# Mutating an antibody Fv against a bacterial AsnC/Lrp protein

The target is a bacterial transcription regulator AsnC/Lrp ligand binding domain-containing protein.

Target sequence: MATRAYILIEAAVGKAKPVAEGVANMTFPNARVVSVDAVTGPYDAIALLEGDDLDRVGTAITDGIQQVDGVQRTTTCLVVKLG

Starting Fv, with heavy (HC) and light (LC) chains each numbered sequentially: VH: EVQLVESGGGLVQPGGSLRLSCAASGFLFKHVGMNWVRQAPGKGLEWVGEIRSELLDYTTHYAESVKGRFTISRDDSKNSLYLQMNSLKTEDTAVYYCARLYINVSDDDGKKPENPPWGQGTTVTVSS VL: DIVMTQTPLSLSVTPGQPASISCKSSQSLLNSRGYNKLNWVLQKPGQSPQRLIYEASYRFSGVPDRFSGSGSGTDFTLKISRVEAEDVGVYYCMQDLGLPTFGQGTKLEIK

Folding the sequences together gives this model.
């Protein structure tokens, strides 16, 4: 079963668009960026990641999204199934 | 493993030029803004300048003390950062470090940001 | 530029005793989201600098619990609860709210 996570991204002032575009174009060996949207509210962008397991998704976050110039903070929301 | 290795330091006369390099490995260099920091003998750390990633249009900024004389560039295909130093002055004598100074924080429980290392430094001596 | 001022510039401490270093900034280091963009950096003799504290009070992984940071806005403090021989070096505060700037450094020695 694929692991999916929403990544809530706070970007530097005025950088939401380039950050969202940058994250959308990232690739990872065993995870993929499903979508990225620039948003209003307390966050600046939201990315949906999908990978084979939690470790693959976790690596994409730590080695990828959290390293992006212009990203200041991230919060990870794992997708869970509720009956 | 994250590594930053500076090279290109040496002895140069006032008014001369020198180009420093920093080889990066162990992280997605092309997505990360990079900095040069220097330390004159017996003195404290001084920020020299930065270059942002391609995402932020490779924008550069410089300390006033070096503006117009130093140029920072990068080659993302080689994971390399450069500092071109022109019109060198004796005041530029220092150990030069490359570094990642901005961090991105995770709000996830128990998660601490990575603490990227600084390079070992390369020594520039400007004297007649 | 944001000017960072450290006191004292030199500190000599008996092993096992506490140490305290002050850093003041010329303007508030709170960003628009309420986080203090203040870091503490240690340079041990003969080594490259290493960052100990980010956002005024949070330790990086591997940094001993005896290091603690506090303060907000313009006034910040680094405390070492029980100084050990390995803590010898120069401590710098550094802001990353704007283009980075460093304090002058505080040299910590064991007496």

All structures here are modeled, and the effects on binding are estimates that no experiment has tested.

## Candidate 1

Problem: What do HC G33H and HC E114L do to the starting design?

Solution: They are predicted to weaken binding. HC H33 contacts target D69, which glycine only grazed, but HC S53 loses its hydrogen bonds to D69 and HC R52 its packing there, suggesting crowding. HC position 114 stays marginal.

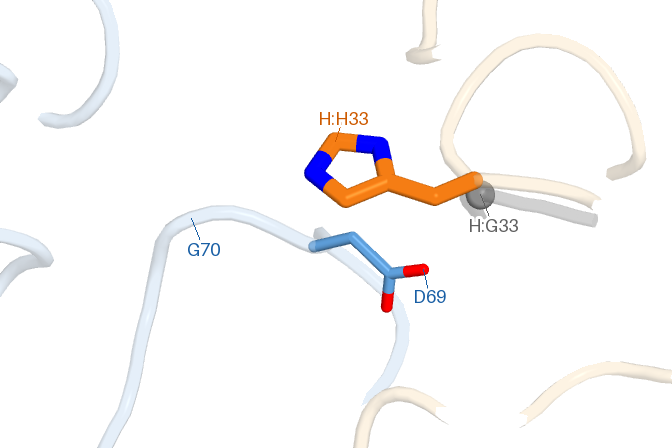
HC G33H near target D69 and G70, with the old side chain gray, the new one orange and target residues blue. Here and below, any dashes link polar atoms that lie close in one sampled model; a bond that most other predictions lack is treated as absent in the text.

## Candidate 2

Problem: How do HC L28Y and HC R100K fare?

Solution: Predicted affinity is about unchanged, so the starting design remains the incumbent. Tyrosine rests against target F28, D63 and G64, where leucine had little contact, while lysine preserves arginine's hydrogen bond to target Q67.

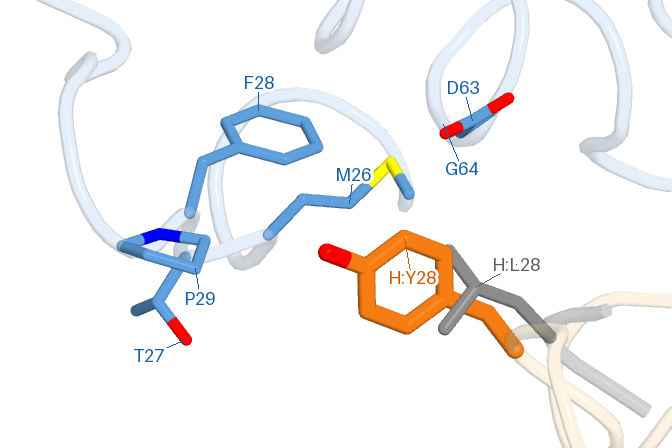
HC L28Y beside target F28, D63 and G64.

## Candidate 3

Problem: What follows from HC L55W with LC S32H?

Solution: Predicted affinity rises sharply, making this the incumbent. Leucine lay on target P18 and G22; the broader tryptophan covers E21, G22 and N25 along that helix. LC H32 reaches target V13, where serine had no stable contact. Either added surface could explain the gain, which comes despite a lost hydrogen bond between HC S53 and target D69.

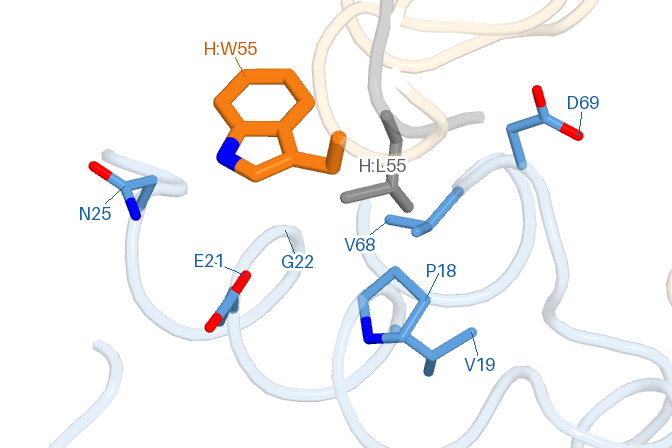
HC L55W against target P18, E21, G22 and N25.

## Candidate 4

Problem: What happens with HC G33Y and HC V105D?

Solution: The pair is predicted to diminish binding greatly. Tyrosine adds packing on target D69, but aspartate gives up valine's backbone hydrogen bonds to target Q72 and T74 and its packing on R73. Valine favors extended strands, so aspartate probably suits this pairing poorly.

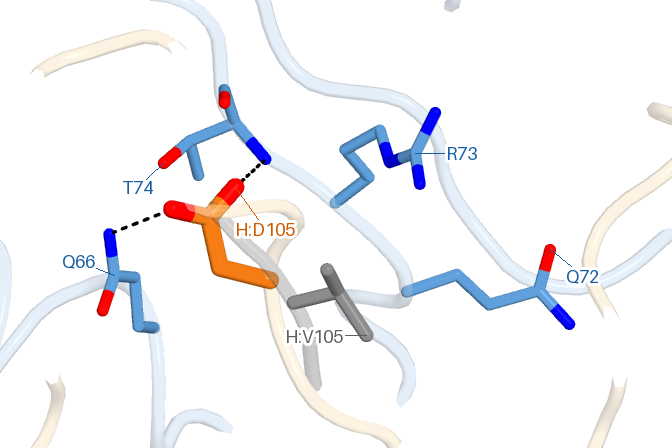
HC V105D near target Q72, R73 and T74.

## Candidate 5

Problem: How do HC H31L and HC W55L compare with the incumbent?

Solution: Predicted affinity holds level, and neither is kept. HC L31 retains histidine's backbone bond to target D69 and packing on M26, while HC L55 returns to target P18 and G22. Tryptophan looks dispensable here, hinting that LC H32 contributed to the earlier gain.

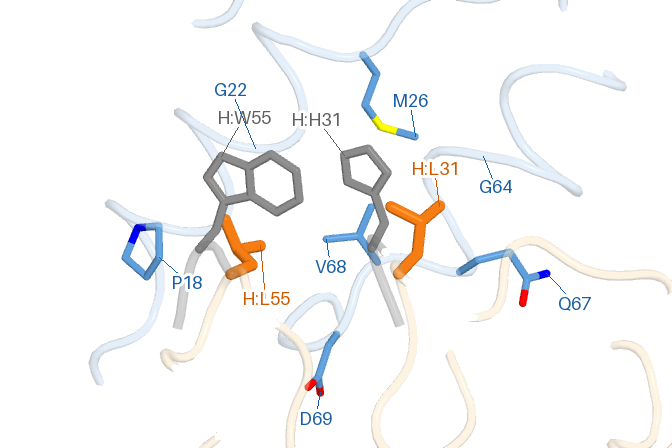
HC H31L and HC W55L near target P18, G22, M26 and D69.

## Candidate 6

Problem: What is the effect of HC W55M plus LC Y35R?

Solution: Predicted affinity falls. Methionine shifts toward target P18, V19 and V68, leaving E21 and N25. LC Y35 hydrogen-bonded to target R73; arginine puts a like charge there and forms a salt bridge with target E10, while LC R33 loses its own. Repulsion and competition may both contribute.

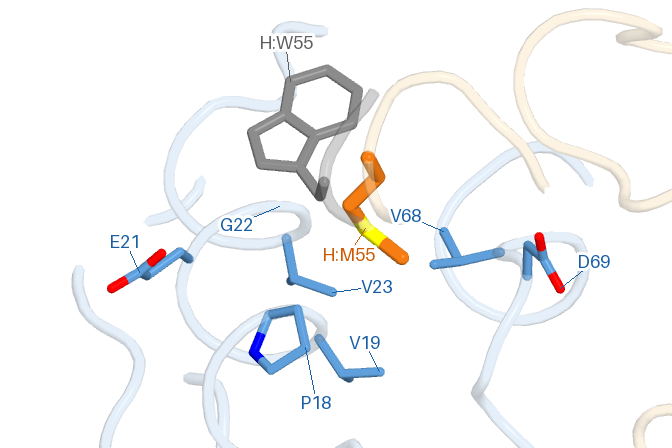
HC W55M among target P18, V19, G22 and V68.

## Candidate 7

Problem: Where do HC H31Y and LC N31L lead?

Solution: Binding is predicted to weaken. Tyrosine adds hydrogen bonds to target N25, and LC position 31 still only skims target Q72. However, LC H32 leaves target V13 and LC R33 loses its salt bridge to target D44, so leucine may unsettle that loop.

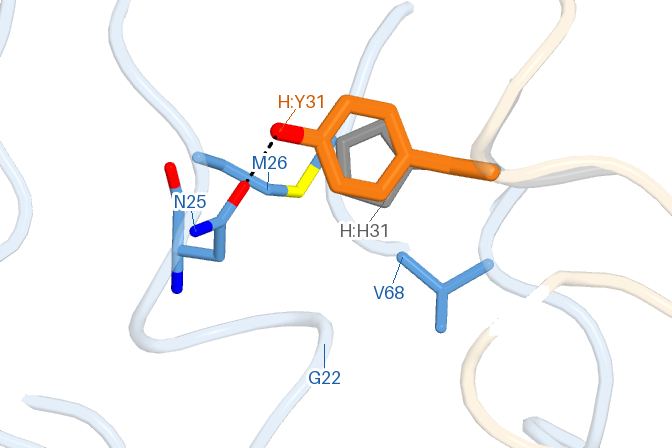
HC H31Y beside target N25, M26 and V68.

## Candidate 8

Problem: What comes of HC D107Y with LC R33Q?

Solution: Predicted affinity falls steeply. Tyrosine hydrogen-bonds to target R73 but forfeits aspartate's salt bridge there and its backbone bond to T74. Glutamine replaces salt bridges to target E10 and D44 with a hydrogen bond to D44, probably a poorer match for this acidic patch.

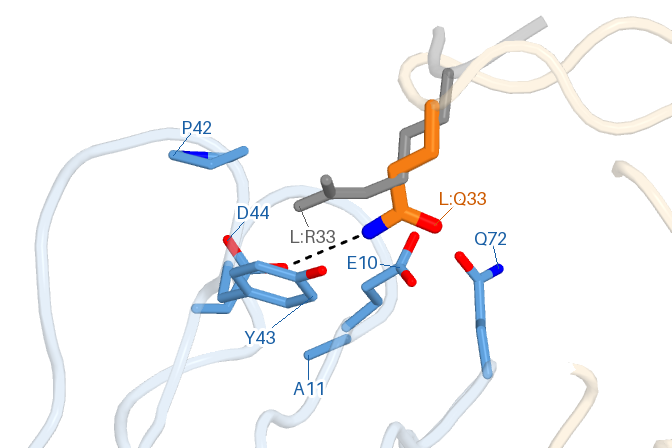
LC R33Q near target E10, P42 and D44.

## Candidate 9

Problem: How does the incumbent respond to HC L56V and HC V105L?

Solution: These mutations are predicted to weaken binding severely. HC L56 rested on target K15, P18 and D69, and HC V105 paired with the target strand. The new complex cannot be modeled reliably, so contacts cannot explain the loss.

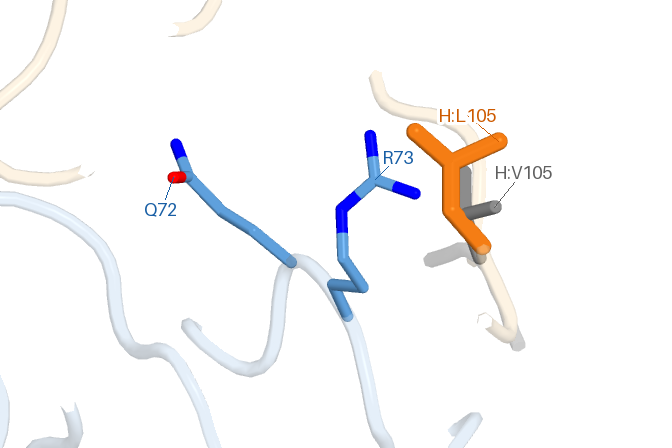
HC V105L with target Q72 and R73.

## Candidate 10

Problem: What about HC W55N and HC D107Q?

Solution: Predicted affinity scarcely moves, and the incumbent stays. Asparagine trades tryptophan's broad packing for hydrogen bonds to the target backbone at P18 and D69. Glutamine keeps the backbone bond to target T74 and hydrogen-bonds to R73, suggesting that aspartate's salt bridge is replaceable.

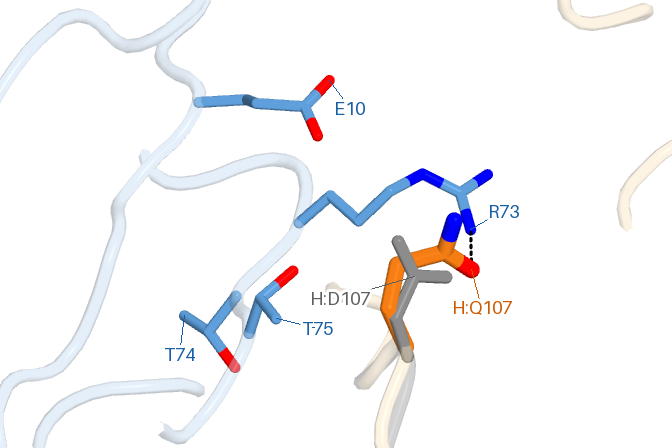
HC D107Q beside target E10, R73, T74 and T75.

## Candidate 11

Problem: What do HC W55I and HC N104L change?

Solution: A large fall in affinity is predicted. Isoleucine sits on target P18 and G22, as the tolerated leucine did. HC N104 hydrogen-bonded to the target backbone at Q66, V68 and V71, which the nonpolar HC L104 cannot do, making it the likelier cause.

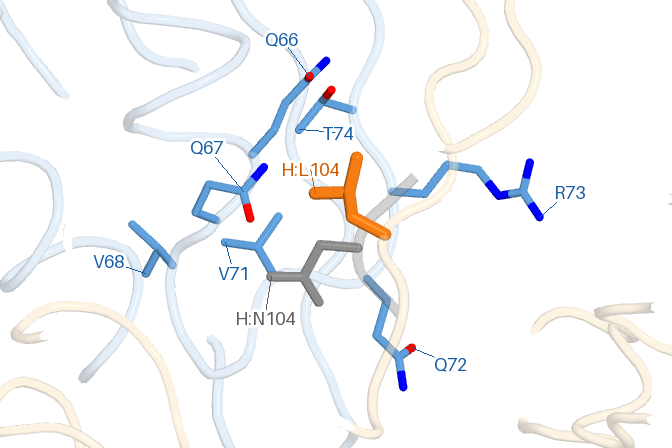
HC N104L among target Q66, V68, V71 and Q72.

## Candidate 12

Problem: How does HC G33E combine with HC D107N?

Solution: Together they are predicted to strengthen binding, and both carry forward. Asparagine hydrogen-bonds to target R73 and T75, keeps the T74 backbone bond and removes a negative charge near target E10, which plausibly helps. HC E33 brings a like charge near target D69, an unlikely benefit, although HC S53 regains its hydrogen bond there.

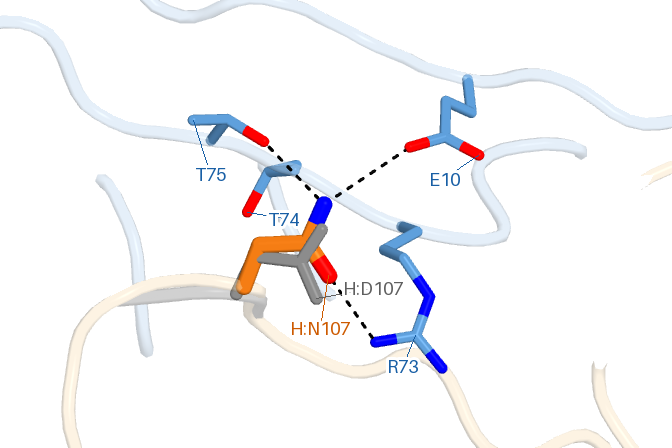
HC D107N beside target E10, R73, T74 and T75.

## Candidate 13

Problem: What results from HC H31T and HC N107E?

Solution: Predicted affinity drops markedly. Threonine keeps the backbone bond to target D69 but loses histidine's packing on N25 and M26. Glutamate makes a salt bridge with target R73, yet lacks asparagine's hydrogen bond to T75. Lost helix packing, including some by HC W55, may matter most.

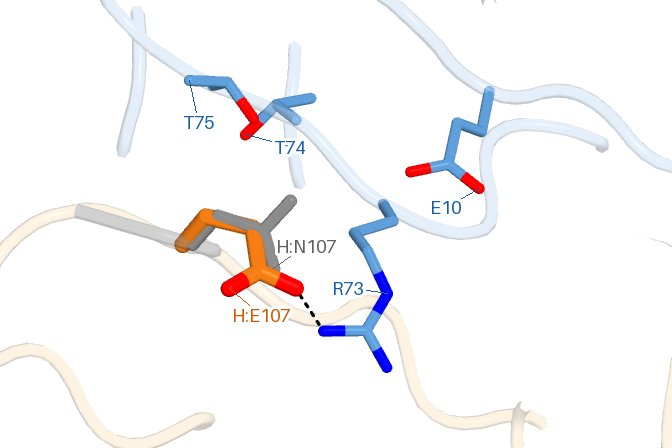
HC N107E near target E10, R73, T74 and T75.

## Candidate 14

Problem: How do HC R52W and HC W55A affect binding?

Solution: They are predicted to diminish it substantially. HC W52 touches target K15 and D69 but cannot replace arginine's salt bridge to D69. Alanine hardly reaches the helix that tryptophan covered. Either loss could be responsible.

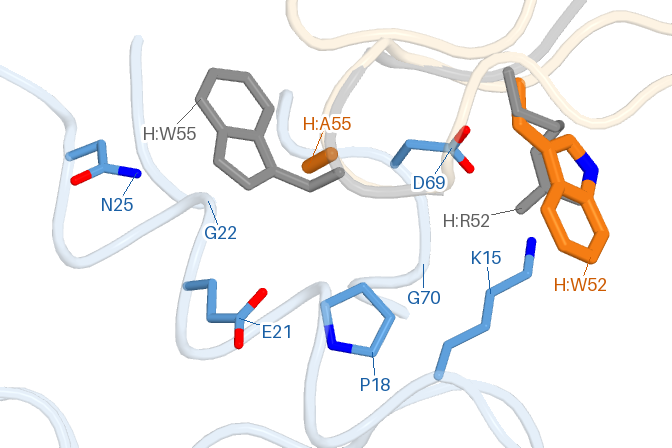
HC W55A and HC R52W near target K15, P18, G22 and D69.

## Candidate 15

Problem: What happens when HC N104D accompanies LC Y35R?

Solution: Much weaker binding is predicted. Aspartate lacks asparagine's hydrogen-bond donor and loses the bonds to the target backbone at Q66 and V71. LC R35 again pairs with target E10 while placing positive charge beside target R73, possibly compounding the loss.

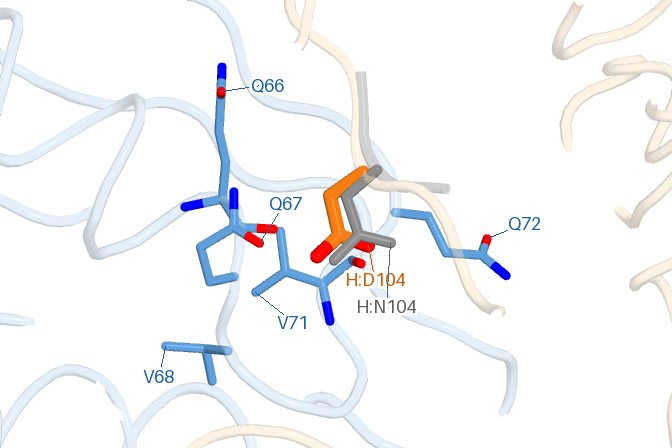
HC N104D among target Q66, V71 and Q72.

## Candidate 16

Problem: What do HC V32K and HC D108K bring?

Solution: Predicted affinity falls far below the incumbent's. Valine lay against target Q67, and aspartate hydrogen-bonded to target T76. Long, charged lysines may fit neither site, but without a dependable model of this complex the cause remains uncertain.

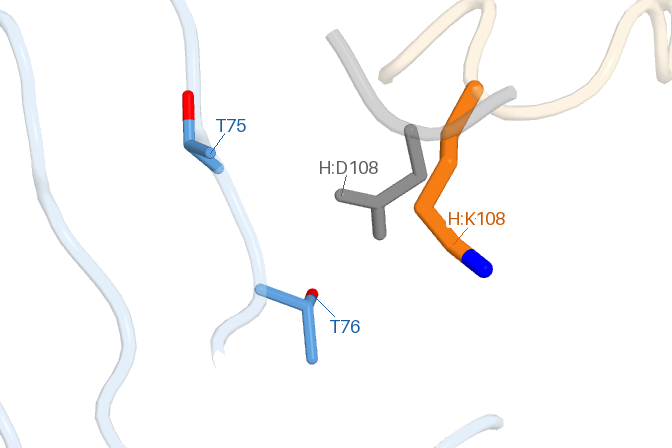
HC D108K, overlaid on the incumbent's pose, near target T75 and T76.

## Candidate 17

Problem: How does HC H31Y fare alongside HC N104S?

Solution: The combination is predicted to boost binding and becomes the incumbent. Compared with histidine, tyrosine adds a hydrogen bond to target N25 and packing on V68. Serine loses asparagine's bond to target V71 but still donates to the Q66 backbone. Neither mutation is isolated, though the result suggests that LC N31L caused candidate 7's decline.

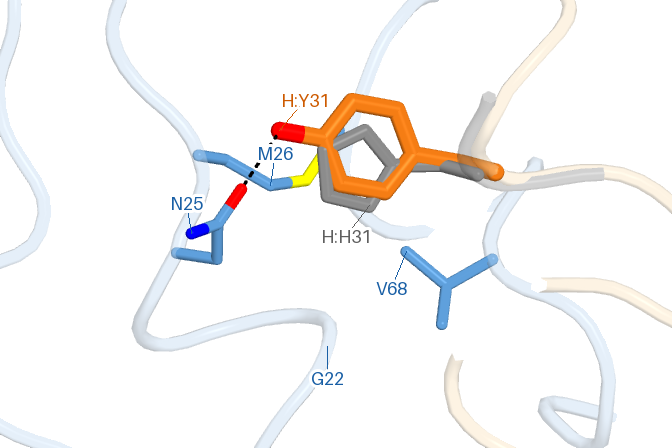
HC H31Y near target G22, N25, M26 and V68.

## The resulting design

Candidate 17 is the best overall, with predicted affinity far above the start. It carries HC H31Y, G33E, L55W, N104S and D107N, plus LC S32H.

Final sequence: VH: EVQLVESGGGLVQPGGSLRLSCAASGFLFKYVEMNWVRQAPGKGLEWVGEIRSEWLDYTTHYAESVKGRFTISRDDSKNSLYLQMNSLKTEDTAVYYCARLYISVSNDDGKKPENPPWGQGTTVTVSS VL: DIVMTQTPLSLSVTPGQPASISCKSSQSLLNHRGYNKLNWVLQKPGQSPQRLIYEASYRFSGVPDRFSGSGSGTDFTLKISRVEAEDVGVYYCMQDLGLPTFGQGTKLEIK

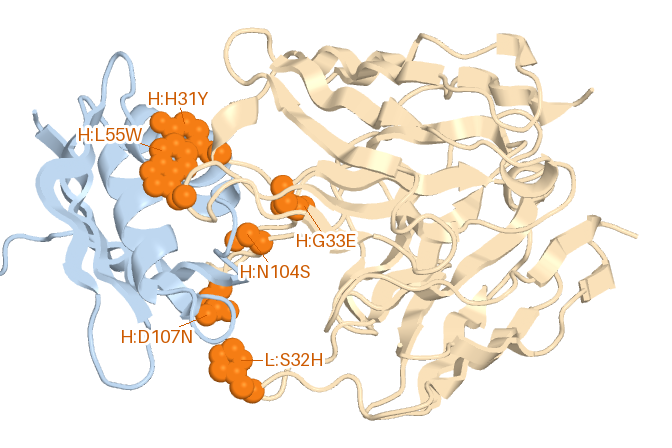
The final complex, with the target pale blue, the binder pale orange and side chains that differ from the start as orange spheres.

## What does this target want from a binder?

Because mutations come in pairs, preferences at single positions are inferences. The predictions favor backbone pairing with the target's Q72–T76 strand, supported by valine at HC 105, a small hydrogen-bond donor at HC 104, a neutral amide at HC 107 and aspartate at HC 108.

They also favor arginine at HC 52 facing target D69 and at LC 33 facing target E10 and D44. Aromatic side chains at HC 31 and HC 55 suit the target's P18–M26 helix, though some smaller ones are tolerated, and histidine at LC 32 covers target V13.

The predictions disfavor designs that break the strand pairing, put leucine or aspartate at HC 104, strip packing from the helix, introduce rings at HC 33 or place arginine at LC 35 beside target R73.